A phenylalanine on one strand of the WGR domain-containing protein from Methylobacterium tardum marked the site addressed here by an antibody Fv. The site also took in a hydrophobic patch between strands and helix, and a sheet surface bearing acidic side chains. All structures were predicted, and every binding outcome was computed from their interfaces rather than measured.

Target sequence: MQSQCVTYRVLERLDGRFDIEVTGTNGFTVQREGFTSVTEADAALRDLRAALSIRRWHLVPQGGPALA

Starting Fv: VH: EVQLVESGGGLVQPGGSLRLSCAASGFTVSDYDIHWVRQAPGKGLEWVAYIYPKYGSTSYADSVKGRFTISADTSKNTAYLQMNSLRAEDTAVYYCARLGRDPTSFLVIYFAYWGQGTLVTVSS VL: DIQMTQSPSSLSASVGDRVTITCRASQSTVFDLAWYQQKPGKAPKLLIYSDSTLQSGVPSRFSGSRSGTDFTLTISSLQPEDFATYYCQQFDFGSGITFGQGTKVEIK

Backbone model:
Amino acid sequence: MQSQCVTYRVLERLDGRFDIEVTGTNGFTVQREGFTSVTEADAALRDLRAALSIRRWHLVPQGGPALA
Amino acid sequence: EVQLVESGGGLVQPGGSLRLSCAASGFTVSDYDIHWVRQAPGKGLEWVAYIYPKYGSTSYADSVKGRFTISADTSKNTAYLQMNSLRAEDTAVYYCARLGRDPTSFLVIYFAYWGQGTLVTVSS
Amino acid sequence: DIQMTQSPSSLSASVGDRVTITCRASQSTVFDLAWYQQKPGKAPKLLIYSDSTLQSGVPSRFSGSRSGTDFTLTISSLQPEDFATYYCQQFDFGSGITFGQGTKVEIK
């Protein structure tokens, strides 16, 4: 079964909050915004990774490992 | 109150161009993704394109790639759909729509807000 | 790409009937499903998101459920105002957003 990957990036806002953008293989993106800390953002990514793995999607950082 | 108002529809010949507008109120366009969904007369709904202006993210349905361009003018709180090389099968009511936001999940994708639609007719 | 097959394409029912509309996904990788109601000349109206969550203001006679790749919208007791066309909508990171072809519900 071929693995499917979505990428994410964490974007720091000027007000010190964080947004997360997740991009699918077709370029479609979804976002969650306004995380107040890195810890809160990391928890959301952990939950997203768990939910994606049930449906055989892997969550990887944008610009992650050099292995394609 | 969130409102979306489409404009710019009309009659155009095949190969022609039109620019649709989606004027937003009740929220800041740069903070939300704006989508276009179309419906041919007597037919179902078809997703067309989206923009997330804050980060410049866009995506298009295969049926319109290379012909349609979505953009936003944050100073006017308005999104645009530039439609070029129009074909008869592009005839539809074009809705702009915005997703609802679920703070607990990225995987909950649904259109909570819709405009009234604007009709585009592509005919000789 | 994920295809959504909606059935039936139309139905006629009496006030008070239980009505069931089904969408079937072509692959198990489909994420959430939403259901919309659309009346003639109007924009779609959200009824249900995340498979079974009722949108605020939607009557409790509407419910949604999921079993594998089969998604169901149920109207427990059809009312005259439920005459409309109903659409399902899926999301997937591969195929993006797609809609079922619609089910027209006629009141008789």
């Amino acid at each position: 079964m071929q693995s499917q990957c979505v990428t994410y990036r964490v974007l720091e806002r000027l007000d010190g909050r964080f947004d997360i953008e997740v991009t699918g293989t077709n370029g479609f993106t979804v976002q969650r915004e306004g995380f107040t800390s890195v810890t809160e953002a990391d928890a959301a990514l952990r939950d997203l990774r768990a939910a994606l793995s049930i449906r055989r999607w892997h969550l990887v950082p944008q610009g992650g490992p050099a292995l394609a | 109150e969130v409102q979306l108002v489409e404009s710019g529809g009309g009659l155009v010949q095949p190969g022609g161009s039109l620019r649709l507008s989606c004027a937003a109120s009740g929220f800041t366009v740069s903070d939300y993704d704006i989508h276009w969904v179309r419906q041919a007369p007597g037919k179902g709904l078809e997703w067309v394109a989206y923009i997330y202006p804050k980060y410049g993210s866009t995506s298009y349905a295969d049926s319109v790639k290379g012909r349609f361009t979505i953009s936003a003018d944050t100073s006017k709180n308005t999104a645009y759909l530039q439609m070029n090389s129009l074909r008869a099968e592009d005839t539809a009511v074009y809705y702009c729509a915005r997703l609802g936001r679920d703070p607990t999940s990225f995987l909950v994708i649904y259109f909570a807000y819709w405009g009234q639609g604007t009709l585009v007719t592509v005919s000789s | 790409d994920i295809q959504m097959t909606q059935s039936p394409s139309s139905l006629s029912a009496s006030v008070g009937d239980r009505v069931t509309i089904t969408c079937r996904a072509s692959q198990s990788t489909v994420f959430d499903l939403a259901w919309y109601q659309q009346k003639p000349g109007k924009a779609p109206k959200l009824l249900i998101y995340s498979d079974s969550t009722l949108q605020s203001g939607v009557p409790s006679r509407f419910s949604g459920s999921r079993s594998g790749t089969d998604f169901t919208l149920t109207i427990s007791s059809l009312q005259p105002e439920d005459f409309a066309t109903y659409y399902c909508q899926q999301f997937d990171f591969g195929s993006g957003i797609t809609f079922g072809q619609g089910t027209k519900v006629e009141i008789k």

Binder residues carry the prefix HC (heavy chain) or LC (light chain), numbered sequentially along each chain; unprefixed residues belong to the target. Each trial was compared with the best design so far, termed the parent sequence.

## Trial 1: HC Y52I and LC F93P

HC Tyr52 lay against Gln31 and hydrogen-bonded to Glu33, while LC Phe93 sat among Val6, Val22, Gly24, Val30, Leu52 and Trp57. With isoleucine and proline in their places, the design ranked lower. It could not be positioned reliably, so its contacts were unknown, and the loss of either ring may have been responsible.

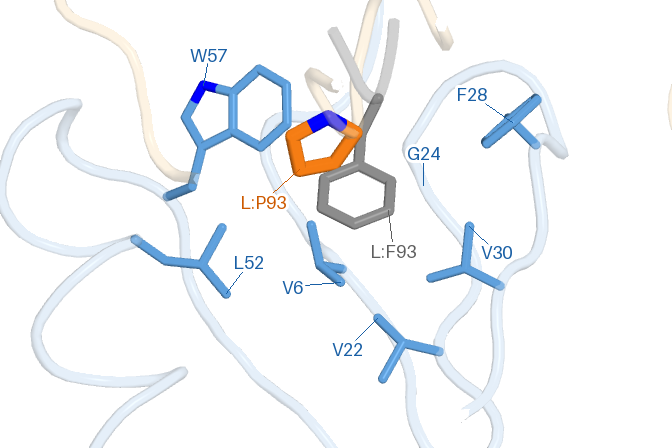
LC F93P, with the old side chain gray, the new one orange, and target residues including Val22, Val30 and Trp57 blue. In every panel, a dashed line is a polar contact in that particular model; a bond that most other predictions lack is treated as absent in the text.

## Trial 2: HC Y55W/I109L

Before these changes, HC Tyr55 touched Leu11 and hydrogen-bonded to Asp19, and HC Ile109 rested on Val30. The modelled interaction became stronger, and both changes were kept. HC Trp55 spread across Arg9, Leu11, Asp19, Glu21 and Gln31 and hydrogen-bonded to Glu33, while HC Leu109 met Phe28. The broad indole plausibly covered the sheet better, although its contribution was not isolated.

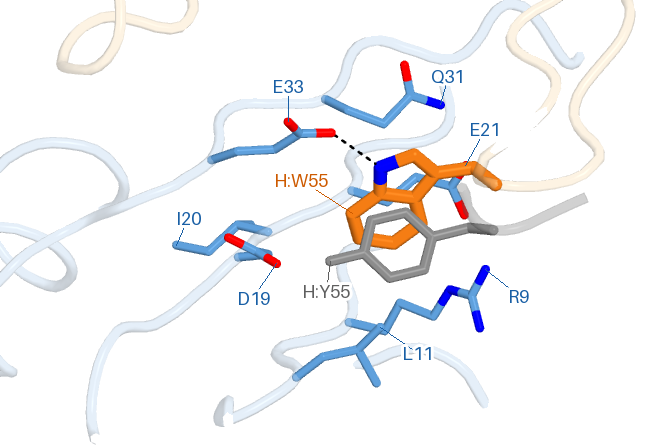
HC Y55W among target residues including Arg9, Leu11, Asp19 and Glu33.

## Trial 3: HC S57D/Y110R

HC Ser57 had hydrogen-bonded to Glu21 and Gln31, whereas HC Tyr110 had no persistent target contact. Computed binding went down. HC Asp57 hydrogen-bonded to Thr29 and Gln31 but brought its negative charge close to Glu21, suggesting repulsion. HC Arg110 also lacked a steady partner, though an indirect effect remained possible.

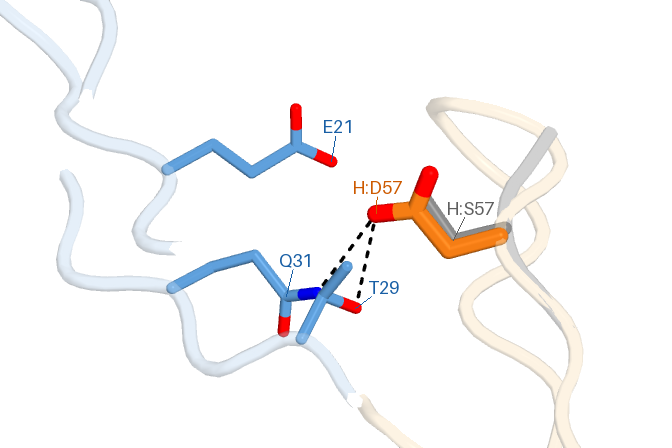
HC S57D beside target Glu21, Thr29 and Gln31.

## Trial 4: HC Y50T/D102S

HC Tyr50 contacted Phe28 and hydrogen-bonded to the side chain and backbone of Thr29; the backbone of HC Asp102 bonded to Arg32. The variant ranked higher and became the parent sequence. HC Thr50 only grazed Phe28, HC Ser102 lay against Arg32, and HC Thr104 reached Phe35. Given the lost hydrogen bonds, the contacts did not readily explain the gain.

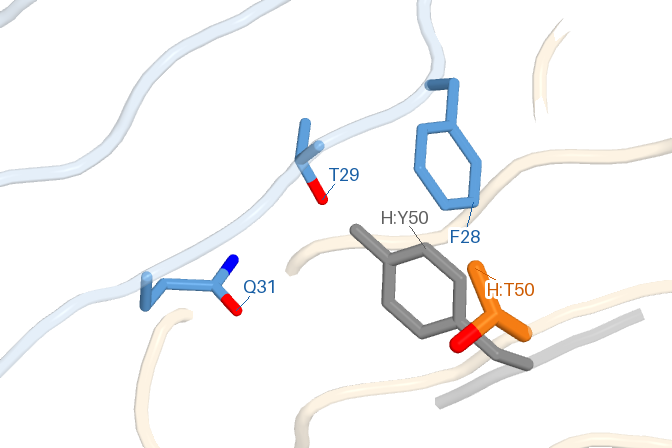
HC Y50T near target Phe28, Thr29 and Gln31.

## Trial 5: HC T50Y/S57D

This trial replaced HC Thr50, at the edge of Phe28, and HC Ser57, which touched Thr29 and hydrogen-bonded to Glu21. The result was predicted to bind worse. HC Tyr50 recovered its bonds to Thr29, but HC Asp57 again faced Glu21, and HC Trp55 lost Arg9. Charge repulsion may have outweighed the added bonds.

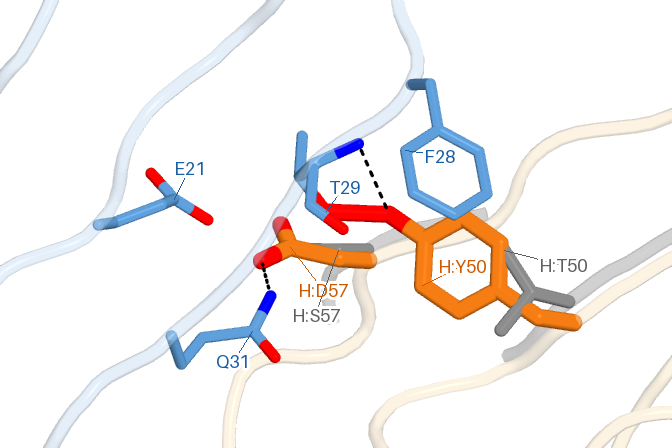
HC T50Y/S57D with target Glu21, Phe28, Thr29 and Gln31.

## Trial 6: HC F106S and LC F93D

HC Phe106 nestled among Ile20, Val22, Val30, Arg32, Ala44 and Leu48, and LC Phe93 covered an overlapping patch extending to Val6 and Gly24. Computed binding fell sharply, and no dependable placement emerged. Small polar side chains probably could not fill this hydrophobic surface, although the two losses could not be separated.

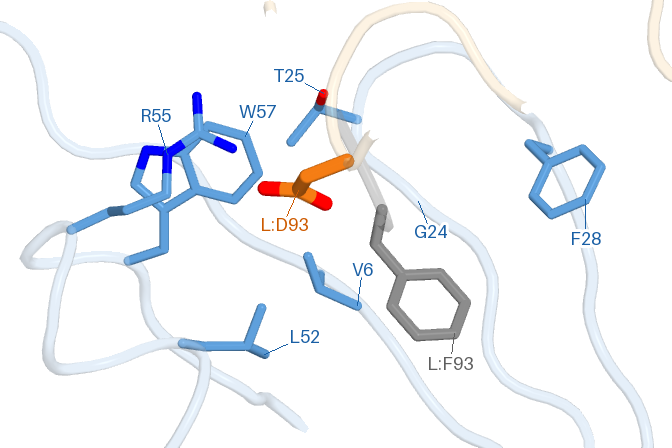
LC F93D, overlaid on the earlier design's pose, with target residues including Val6, Gly24 and Trp57.

## Trial 7: HC Y52H and LC V30E

HC Tyr52 engaged Gln31 and Glu33, and LC Val30 leaned on the helix at Ala51 and Ile54. The ranking was essentially unchanged, and the parent sequence was retained. Both replacements preserved these contacts, with histidine apparently standing in for tyrosine as a ring able to hydrogen-bond to Glu33.

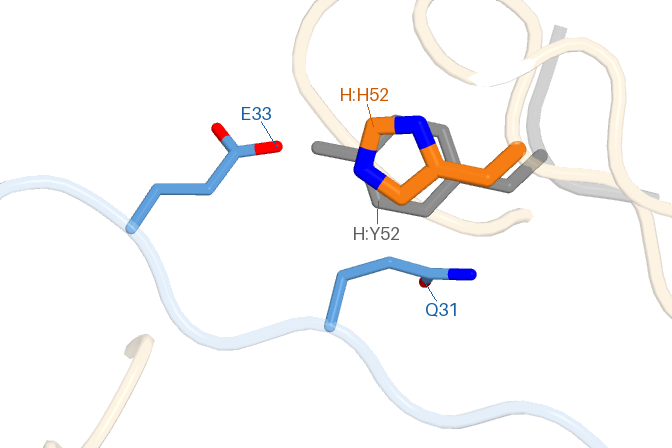
HC Y52H beside target Gln31 and Glu33.

## Trial 8: HC S57R/S102D and LC V30T

In the parent sequence, HC Ser57 hydrogen-bonded to Glu21, HC Ser102 touched Arg32, and LC Val30 met Ala51 and Ile54. The variant was predicted to bind better, and all three changes were carried forward. HC Arg57 formed a salt bridge with Glu21 despite nearby Arg9, HC Asp102 regained its backbone bond to Arg32, and LC Thr30 kept only Ile54. HC Arg101 also paired with Glu33. Better charge complementarity was a likely reason, though no single change could be credited.

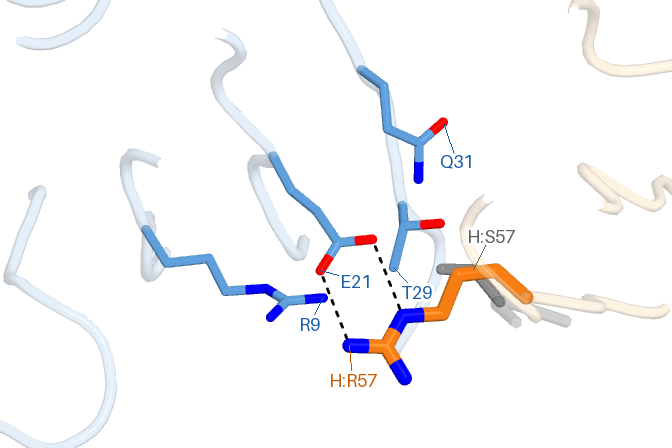
HC S57R with target Arg9, Glu21, Thr29 and Gln31.

## Trial 9: HC S59N/L107F

HC Ser59 bordered Phe28, and HC Leu107 lay on Leu48 and Ala51. The modelled interaction became much weaker. HC Asn59 added a hydrogen bond to the Thr29 backbone and HC Phe107 reached Asp47, but HC Phe106 lost Val30 and LC Phe31 lost Leu48. The extra bulk may have disturbed neighbouring hydrophobic packing.

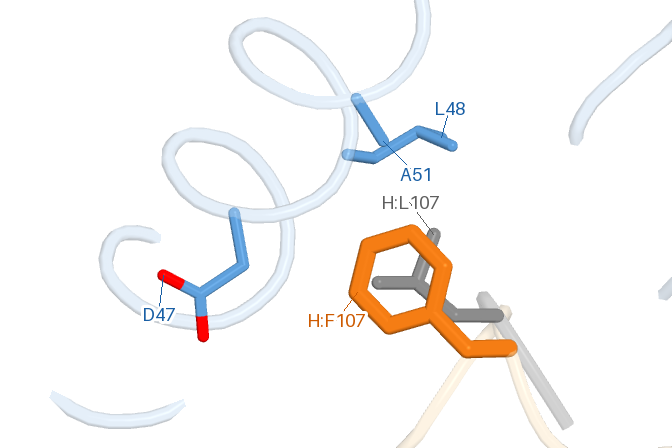
HC L107F against target Asp47, Leu48 and Ala51.

## Trial 10: HC T50Y/R57D

HC Thr50 now rested on Phe28, and HC Arg57 paired with Glu21. Replacing both sent the design far down the ranking. Both new residues hydrogen-bonded to Thr29, but the salt bridge gave way to adjacent negative charges, a probable source of the penalty.

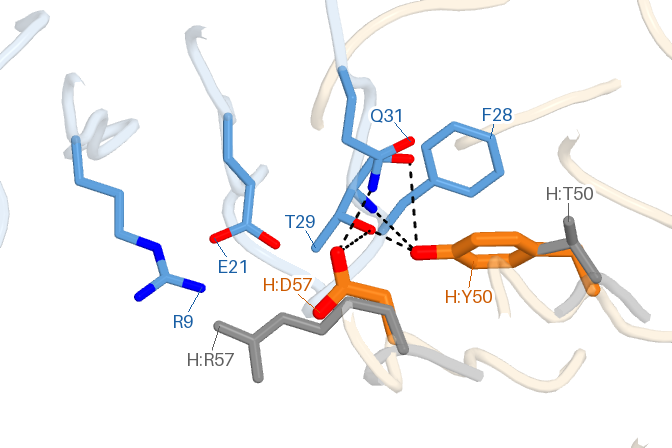
HC T50Y/R57D near target residues including Glu21, Phe28 and Thr29.

## Trial 11: HC T50Y/R57D/S59N

The same pair of changes was combined with replacement of HC Ser59, another neighbour of Phe28. Computed binding went down relative to the parent sequence. HC Asn59 stayed on Phe28 and hydrogen-bonded to the Asn26 backbone, perhaps softening the loss, but HC Asp57 still confronted Glu21.

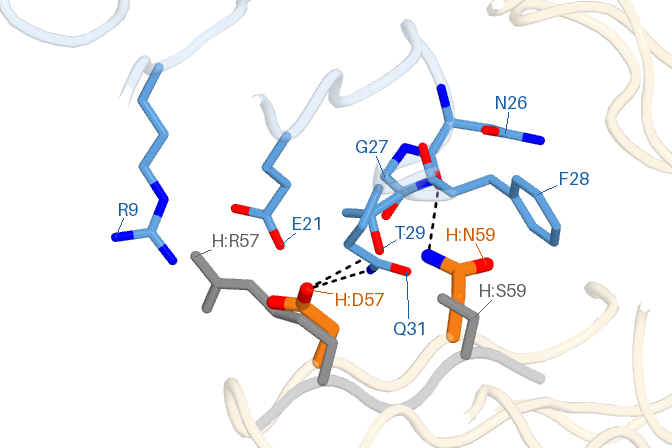
HC R57D/S59N with target residues including Glu21, Asn26 and Phe28.

## Trial 12: HC Y52L/W55R

HC Tyr52 and HC Trp55 both lay on the sheet and hydrogen-bonded to Glu33. Their replacement was predicted to make binding much worse. HC Leu52 touched Thr29, Val30 and Gln31, while HC Arg55 retained only Leu11. Neither bonded to Glu33, which also lost its salt bridge with HC Arg101. Positive charge apparently could not substitute for aromatic coverage and hydrogen bonding here.

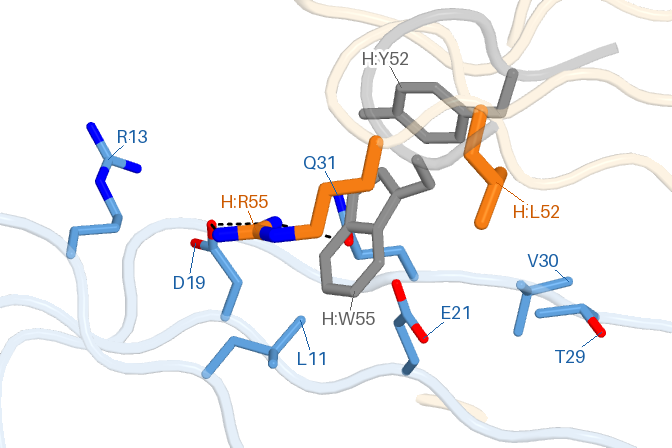
HC Y52L/W55R among target residues including Leu11, Asp19 and Gln31.

## Trial 13: HC R57D and LC T30V

These changes affected HC Arg57, the partner of Glu21, and LC Thr30, which touched Ile54. A far weaker modelled interaction resulted. LC Val30 regained Ala51, while HC Asp57 again sat close to Glu21. Because HC Thr50 was left in place, this strengthened the inference that the charge reversal was costly.

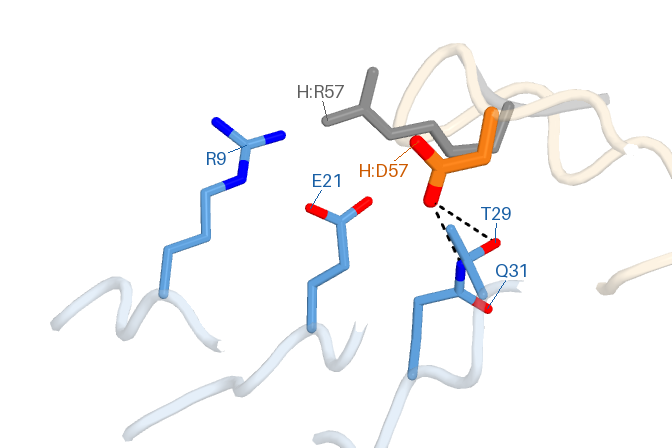
HC R57D beside target Arg9, Glu21, Thr29 and Gln31.

## Trial 14: HC D33N/T50Y

HC Asp33 had no lasting target contact, and HC Thr50 adjoined Phe28. The variant ranked much lower. HC Asn33 hydrogen-bonded to Gln31 and HC Tyr50 to Thr29, yet HC Trp55 lost Arg9 and Glu33, and HC Ser59 left Phe28. The new bonds may have come at the expense of a better overall fit.

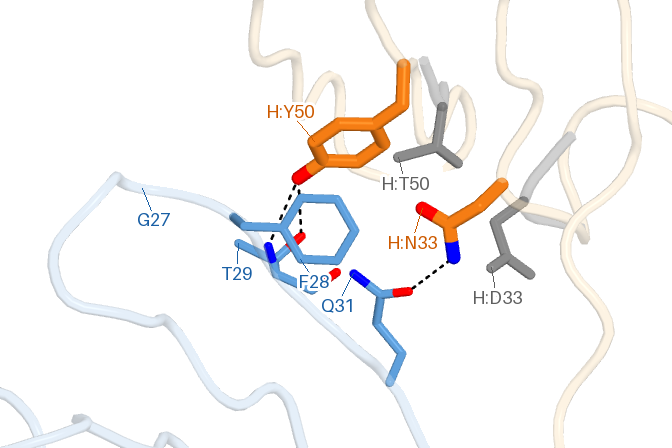
HC D33N/T50Y near target Gly27, Phe28, Thr29 and Gln31.

## Trial 15: HC K54T/S59L/L109F

HC Lys54 formed a salt bridge with Glu33, HC Ser59 touched Phe28, and HC Leu109 brushed Phe28, Val30 and Arg32. Computed binding dropped steeply. HC Thr54 hydrogen-bonded to Arg13, HC Leu59 contacted Phe28 and Thr29, and HC Phe109 met Val30. Besides the salt bridge, Glu33 lost its bonds to HC Tyr52 and HC Trp55, which the added packing probably could not offset.

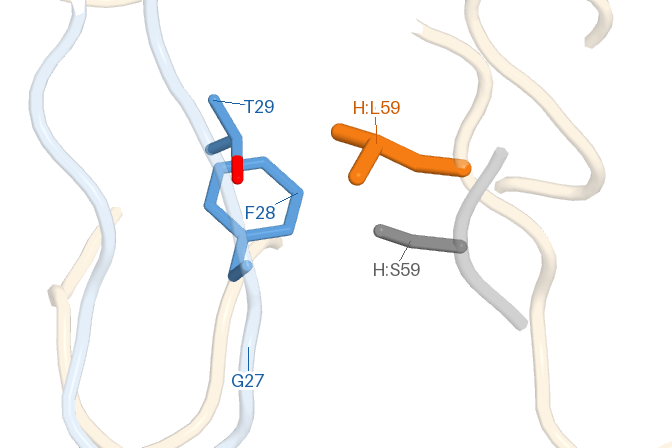
HC S59L beside target Gly27, Phe28 and Thr29.

## The resulting design

The best design came from trial 8. It carried HC Y50T/Y55W/S57R/I109L and LC V30T, had a confidently predicted interface, and ranked far above the start.

Final Fv: VH: EVQLVESGGGLVQPGGSLRLSCAASGFTVSDYDIHWVRQAPGKGLEWVATIYPKWGRTSYADSVKGRFTISADTSKNTAYLQMNSLRAEDTAVYYCARLGRDPTSFLVLYFAYWGQGTLVTVSS VL: DIQMTQSPSSLSASVGDRVTITCRASQSTTFDLAWYQQKPGKAPKLLIYSDSTLQSGVPSRFSGSRSGTDFTLTISSLQPEDFATYYCQQFDFGSGITFGQGTKVEIK

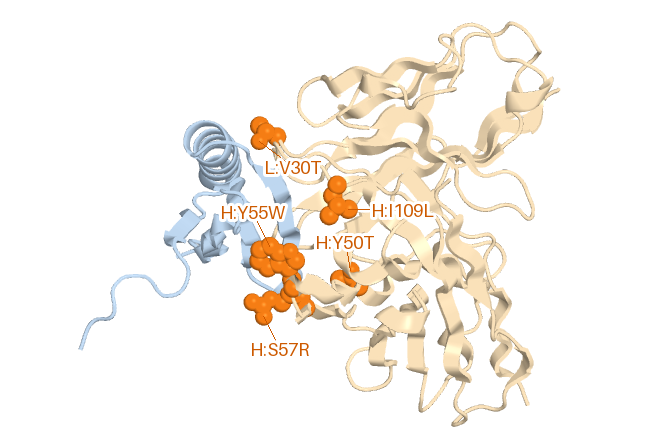
The final complex, with the target pale blue, the binder pale orange, and side chains differing from the start as orange spheres.

Although changes were always tested in combination, the predictions favored phenylalanines at HC 106 and LC 93 over the hydrophobic patch around Val22, Val30 and Leu48. On the sheet, they favored tryptophan at HC 55, arginine at HC 57 opposite Glu21, and partners for Glu33: lysine at HC 54 and tyrosine or histidine at HC 52. Around Phe28, the best model held compact threonine and serine at HC 50 and HC 59.

The predictions argued against aspartate at HC 57, removal of the aromatic anchors, and added bulk at HC 50, HC 59, HC 107 or HC 109, even where the larger residue offered new contacts.